# Designing a minibinder against a MarR family regulator

The binder covers a largely helical surface of the MarR family transcriptional regulator from Lentilactobacillus hilgardii. Two stretches of the target, one near each end of its chain, form a hydrophobic patch with charged and polar residues around it. The binding predictions and structures described here come from computation, not measurement.

Target sequence: MAFNEDQDFIQQLAQLNHEMTDYLNHHISYPNINANNYFYLLKLLNNPNIIQNDFSSLVKLNQSTITRSVNALEKNGYLMKHAATDKRSHTLQLTESGTTAAKDISALIDDLNNNILACDPKIDVATLIQRMRQLNSPSPTSHNRLNGESA

Starting binder, 70 residues: SPFFDDADRITRLLYDGRLTPEERERAKRRALEVMAEELERAERAGGDRRVAGVALVRLLRAIFFHATLS

The binder's third helix initially supplies most contacts, while its second reaches the target's Asp120, Ile123 and Arg131. Each variant is built on the current lead, the best design so far, and compared with it. Changed residues always belong to the binder, and the partners they touch belong to the target.

## 1. Glu43Asp

Glu43, in the second helix, forms a salt bridge with the target's Arg131. Once Glu43Asp is made, the binder is predicted to grip the target more tightly than the starting design does, and this variant becomes the current lead. Asp43 keeps the bridge. Its shorter side chain may give up less freedom on binding, though the contacts alone do not explain the gain.

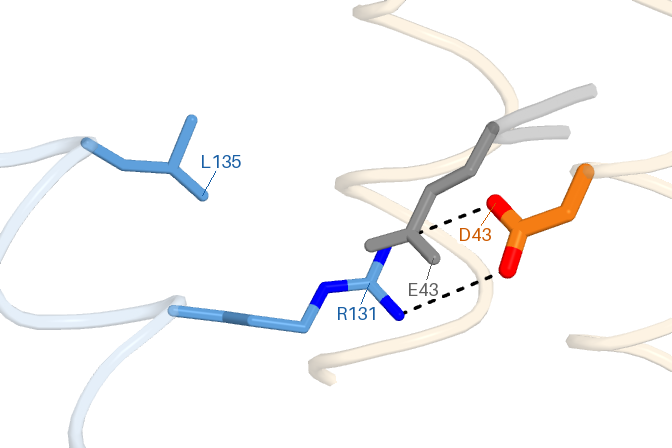
Glu43Asp beside the target's Arg131 and Leu135, with the old side chain gray, the new one orange and target residues blue. Throughout, dashed lines are the polar contacts of just the one model drawn; the text counts only contacts that most of the models share.

## 2. Leu39Met and Leu59Phe

Leu39, in the second helix, grazes the target's Leu128 and Arg131, while Leu59, in the third, rests against Leu128. Together, Leu39Met and Leu59Phe leave a weaker predicted binder and are dropped. The complex is too uncertain for new contacts to be read. Both changes could disturb the fit around Leu128, and this variant cannot separate them.

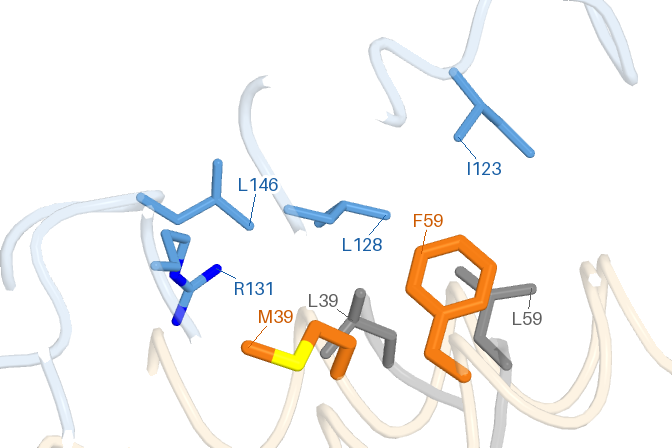
Leu39Met and Leu59Phe near the target's Ile123, Leu128 and Arg131.

## 3. Gly53Arg and Val57Ala

In the third helix, Gly53 brushes the target's Phe9 and Leu135, and Val57 nestles among Phe9, Gln12, Leu13, Leu16 and Met132. The Gly53Arg, Val57Ala form is predicted to grip less tightly and is set aside. Arg53 lies against Phe9 and Leu135, but Ala57 reaches only Phe9 and Gln12. An underfilled hydrophobic pocket is a plausible cause, although the arginine may also contribute.

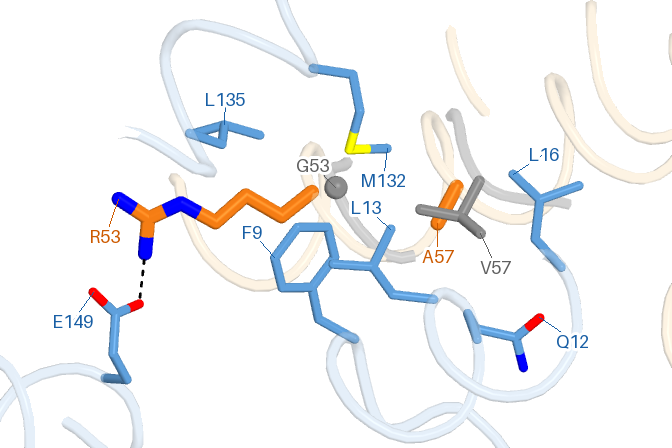
Gly53Arg and Val57Ala with the target's Phe9, Gln12, Leu13, Leu16, Met132 and Leu135.

## 4. Glu38Asp and Arg58Phe

Glu38, in the second helix, has no lasting partner. Arg58, in the third, pairs with the target's Asp6 and leans on Gln12. Once Glu38Asp and Arg58Phe are made, the expected grip is about as tight as the current lead's, so the lead stands. Asp38 stays unengaged, and Phe58 keeps only Gln12. New contacts, including the binder's Ser1 and Phe4 against the target's Gln7, may offset the lost salt bridge.

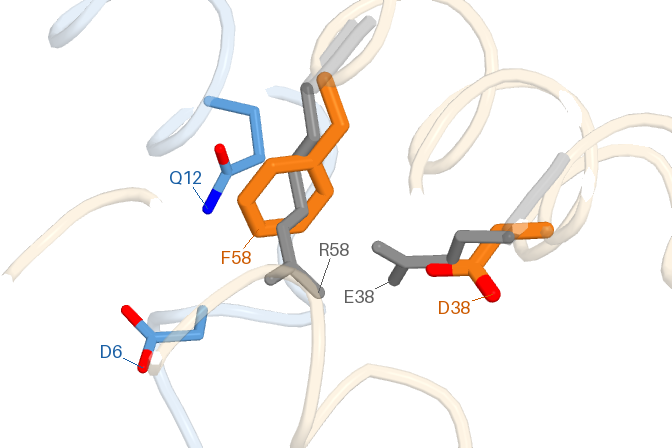
Glu38Asp and Arg58Phe, shown with the target's Asp6 and Gln12.

## 5. Ala67Asn

Ala67, late in the third helix, sits against the target's Asn115 and Ile116. Ala67Asn leaves a far weaker predicted binder and is discarded. No reliable arrangement of the complex emerges. The helix probably approaches so closely here that a methyl group fits but a larger, polar amide does not.

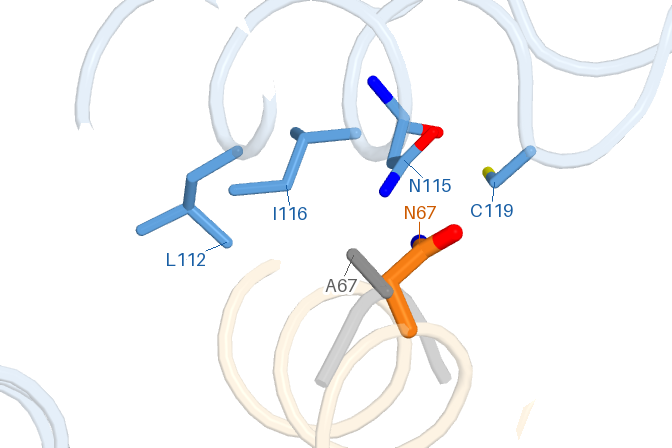
Ala67Asn among the target's Leu112, Asn115, Ile116 and Cys119.

## 6. Leu59Phe

Leu59, which rests against the target's Leu128, now changes alone. The Leu59Phe form is predicted to grip far less tightly and is not kept. Its placement on the target is uncertain, but the rigid ring is probably too bulky for this spot. This change could by itself account for the loss in variant 2.

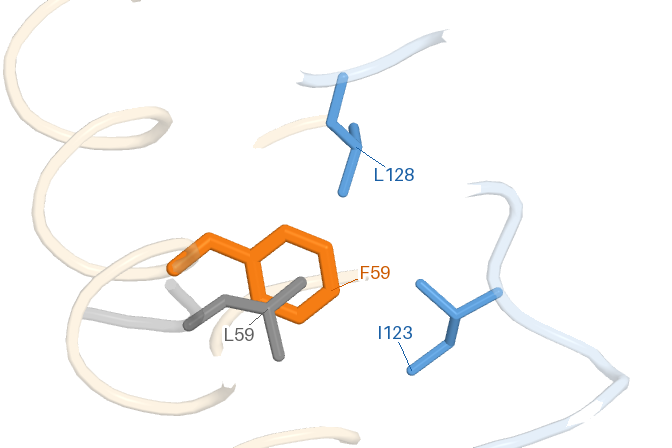
Leu59Phe next to the target's Ile123 and Leu128.

## 7. Val57Leu and Phe64Leu

Val57 fills the pocket around the target's Phe9, Leu13 and Met132. Further along the third helix, Phe64 spans Glu19, Met20, Tyr23 and Leu112. Once Val57Leu and Phe64Leu are made, the binder is expected to hold far more loosely than the current lead, which stays. The model yields no dependable contacts. Losing the broad aromatic face at position 64 could be costly, but this pair cannot assign the blame.

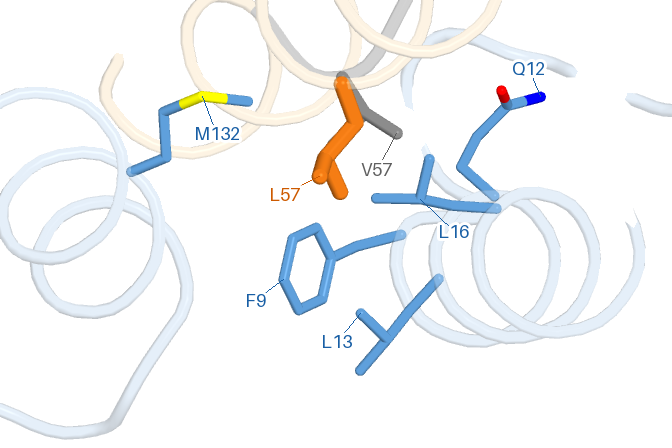
Val57Leu amid the target's Phe9, Gln12, Leu13, Leu16 and Met132.

## 8. Leu39Ile

Leu39 makes only glancing contact with the target's Leu128 and Arg131. Leu39Ile leaves a much weaker predicted binder and is dropped. The complex cannot be placed with confidence, and such light contacts do not explain the loss. Isoleucine branches next to the backbone, which might upset how the second helix sits within the binder.

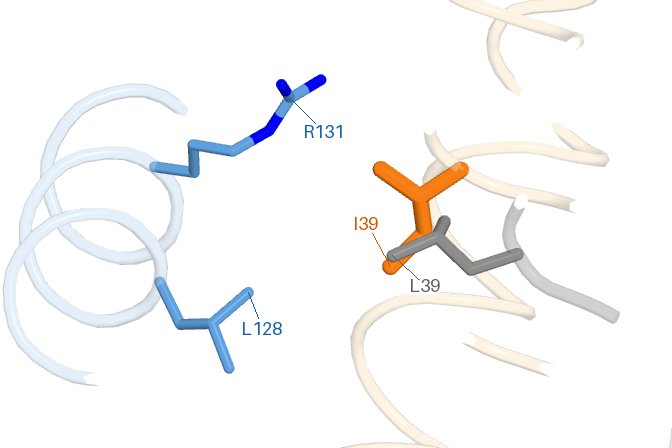
Leu39Ile near the target's Leu128 and Arg131.

## 9. Phe4Arg and Ile63Trp

Phe4, in the first helix, has no persistent partner, while Ile63, in the third, touches the target's Ile116, Cys119 and Val125. The Phe4Arg, Ile63Trp form has a far looser predicted grip and goes no further. Its binding geometry is unresolved. Tryptophan may overfill the space at position 63, though replacing Phe4 could also unsettle the binder's fold.

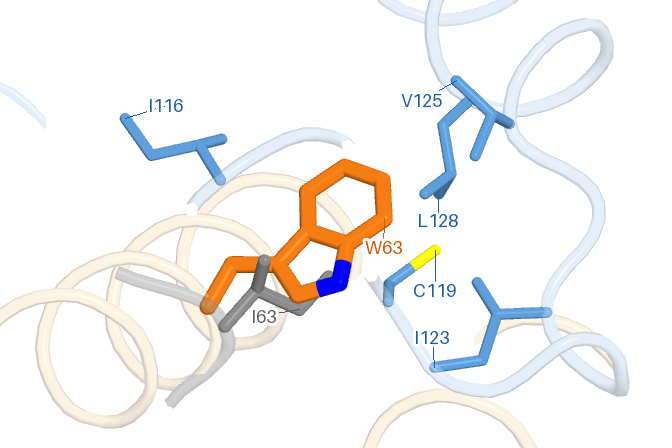
Ile63Trp with the target's Ile116, Cys119, Ile123, Val125 and Leu128.

## 10. Leu14Arg

Leu14, in the first helix, makes no regular contact with the target. Once Leu14Arg is made, the binder is predicted to grip far more tightly, and this variant becomes the current lead.

Arg14 only skims the target's Tyr23 and His27, but other contacts shift. The binder's Tyr15, Leu32 and Leu60 now meet the target's His26, Asp120 and Leu16, respectively. The binder's Ile63 and Phe65 lose the target's Val125 and Glu19. A long, polar side chain may suit this rim and let the whole binder settle better.

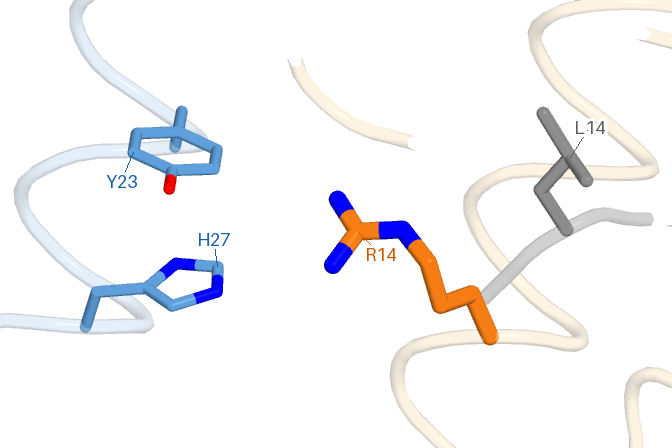
Leu14Arg by the target's Tyr23 and His27, with the old binder overlaid on the new pose.

## 11. Ser1Glu and Leu32Ile

Ser1, at the binder's tip, brushes the target's Asp6, and Leu32, in the second helix, lies against Asp120. Ser1Glu with Leu32Ile leaves a far weaker predicted binder, so neither is kept. Glu1 has no stable partner, and Ile32 touches Cys119 instead of Asp120. Repulsion between Glu1 and Asp6, or a poorer fit of the branched isoleucine, could be responsible.

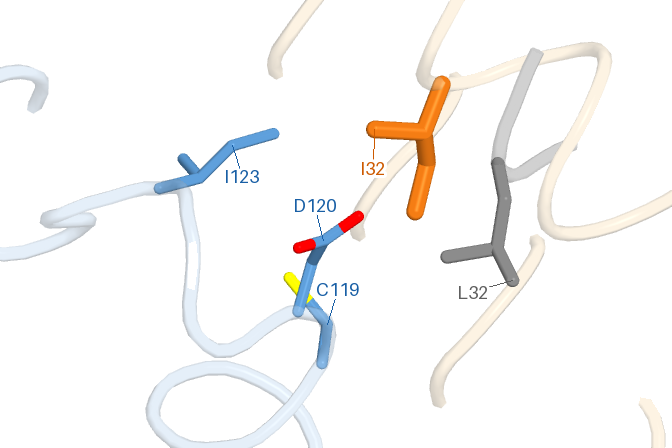
Leu32Ile beside the target's Cys119, Asp120 and Ile123.

## 12. Ala36Glu

Ala36, in the second helix, has no consistent target contact. The Ala36Glu form is predicted to grip about as tightly as the current lead, which remains. Glu36 forms a salt bridge with the target's Lys122 but also approaches the negatively charged Asp120, so attraction and repulsion may cancel. The binder's Leu59 also loses touch with the target's Leu128.

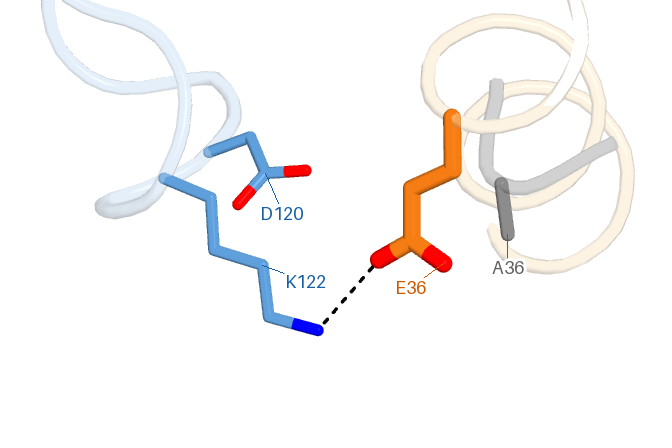
Ala36Glu with the target's Asp120 and Lys122.

## 13. Ile63Lys

In the current lead, Ile63 contacts the target's Ile116 and Cys119. Once Ile63Lys is made, the expected grip is about the same, and the change is not adopted. Lys63 hydrogen-bonds to the backbone of Ile116, while the binder's Leu60 loses the target's Leu16 and Met132. The site seems to accept a slender, flexible chain, with the new bond perhaps compensating for lost packing.

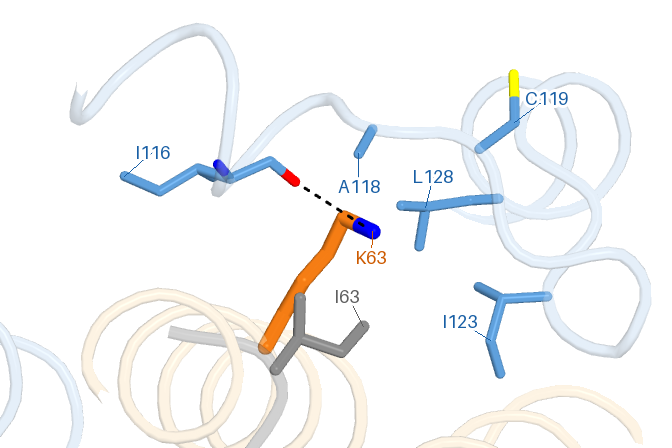
Ile63Lys near the target's Ile116, Cys119, Ile123 and Leu128.

## 14. Met35Glu

Met35, in the second helix, rests on the target's Ile123. Met35Glu leaves a binder predicted to be about equally good, and the lead is unchanged. Glu35 finds no lasting partner. Among other shifts, the binder's Tyr15 trades contact with the target's His26 for a hydrogen bond to Asp22. The methionine contact appears dispensable.

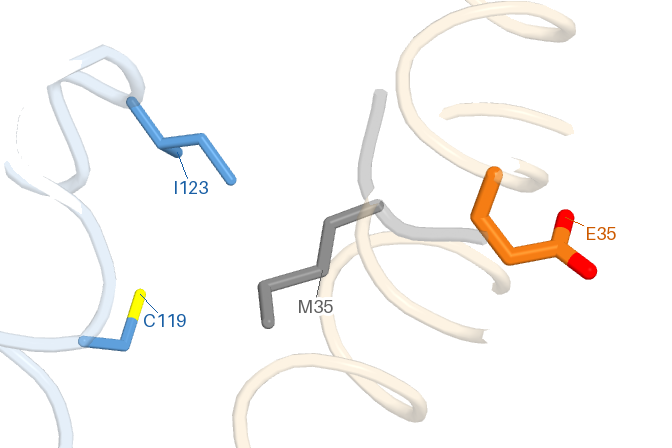
Met35Glu beside the target's Cys119 and Ile123.

## 15. Leu59Val

Leu59 again starts out against the target's Leu128. The Leu59Val form is predicted to grip about as tightly and is not carried forward. Val59 still reaches Leu128. Taken with the phenylalanine variants, this suggests that the position tolerates a smaller aliphatic side chain much better than a large ring.

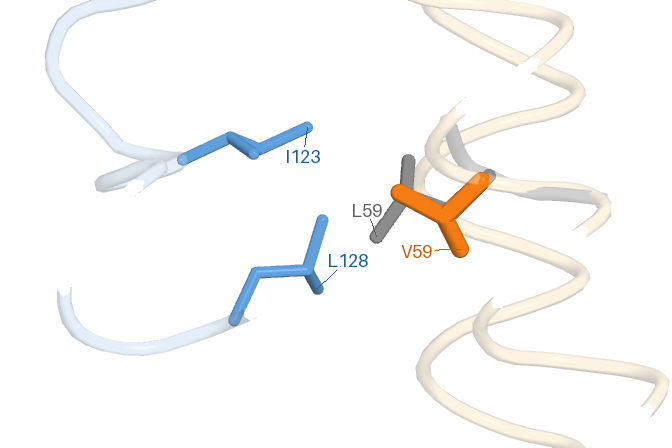
Leu59Val next to the target's Ile123 and Leu128.

## 16. Leu32Arg and Ala36Glu

Leu32 lies against the target's Asp120, while Ala36, one turn along, is unengaged. Once Leu32Arg and Ala36Glu are made, the binder is predicted to grip more tightly, and both enter the current lead.

Arg32 still lies along Asp120, and adds a salt bridge to it and a hydrogen bond to the backbone of Cys119. Glu36 sits near Asp120, without the Lys122 bridge. Since Ala36Glu alone makes little predicted difference, arginine's charge match probably drives the gain, although it is never tested without Glu36.

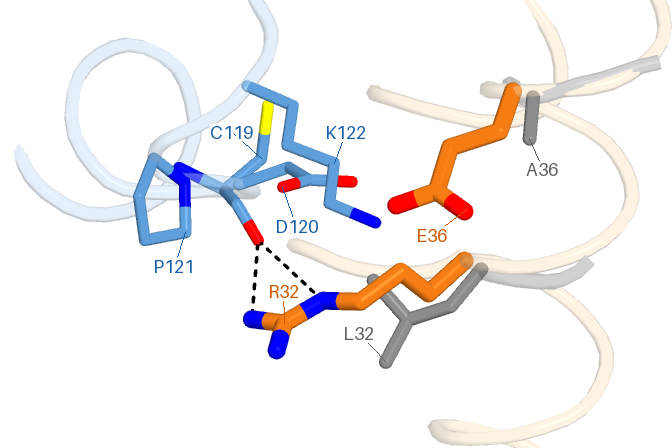
Leu32Arg and Ala36Glu along the target's Cys119, Asp120, Pro121 and Lys122.

## 17. Val57Leu

Val57 now touches the target's Phe9, Gln12, Leu13 and Met132. Val57Leu leaves an about equally good predicted binder, so valine stays. Leu57 keeps the same partners, suggesting that the pocket has room for a slightly larger side chain. That points to Phe64Leu as the likelier problem in variant 7, though that variant was built on an earlier lead.

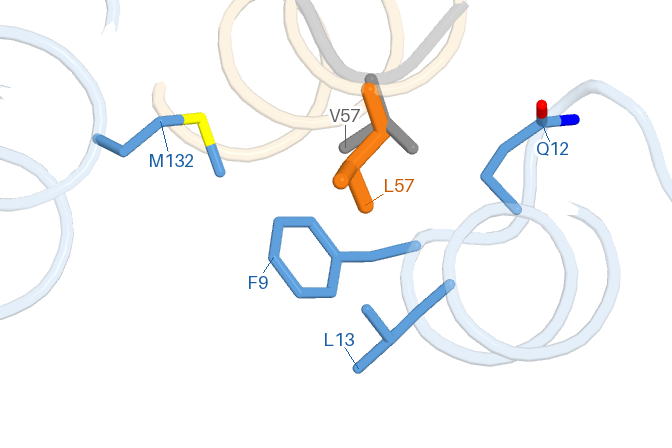
Val57Leu among the target's Phe9, Gln12, Leu13 and Met132.

## 18. Leu39Lys and Ser70His

Leu39 lightly touches the target's Lys122, Ile123 and Arg131, and the terminal Ser70 rests against Asn115. The Leu39Lys, Ser70His form has about the same predicted grip, and neither change is retained. Lys39 skims Lys122 and Ile123, and His70 stays against Asn115. Lysine, like leucine, is unbranched next to the backbone, which may be why it is tolerated here where isoleucine, in an earlier lead, is not.

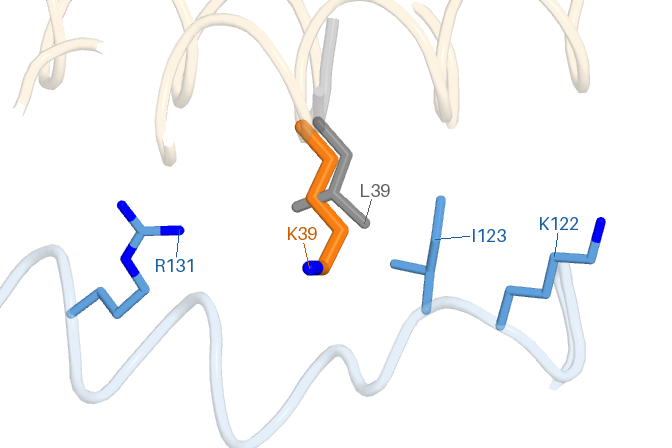
Leu39Lys near the target's Lys122, Ile123 and Arg131.

## The final design

The best design overall is variant 16, which carries Leu14Arg, Leu32Arg, Ala36Glu and Glu43Asp. It is predicted to bind far more tightly than the starting design, and its interface is modelled with confidence.

Final sequence: SPFFDDADRITRLRYDGRLTPEERERAKRRAREVMEEELERADRAGGDRRVAGVALVRLLRAIFFHATLS

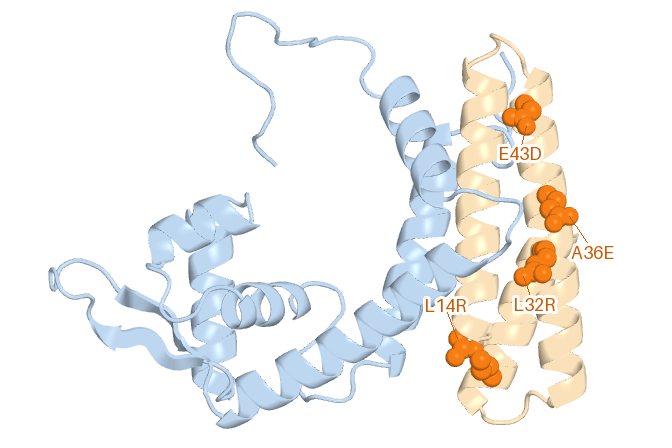
The whole final complex, with the target pale blue, the binder pale orange and side chains that differ from the start as orange spheres.

## What this target wants from a binder

The predictions favor keeping the binder's third helix closely fitted to the hydrophobic patch. Position 57 suits valine or leucine against the target's Phe9, Leu13 and Met132, and position 59 suits either against Leu128. Position 63 accepts isoleucine or lysine, position 64 probably needs its aromatic ring, and position 67 favors alanine. The binder's Leu56, Leu60 and Arg61, the last paired with the target's Glu19, also make central contacts but are untested.

The predicted gains come at the rim: arginine at position 14, which hydrogen-bonds to the target's His27 in the final design, arginine at 32 facing Asp120, and aspartate at 43 facing Arg131. An added salt bridge may bring little when a like charge lies close by.

The predictions argue against phenylalanine at 59, asparagine at 67 and isoleucine at 39. Alanine at 57, tryptophan at 63, leucine at 64 and isoleucine at 32 are also suspect, although each is tried only alongside another change.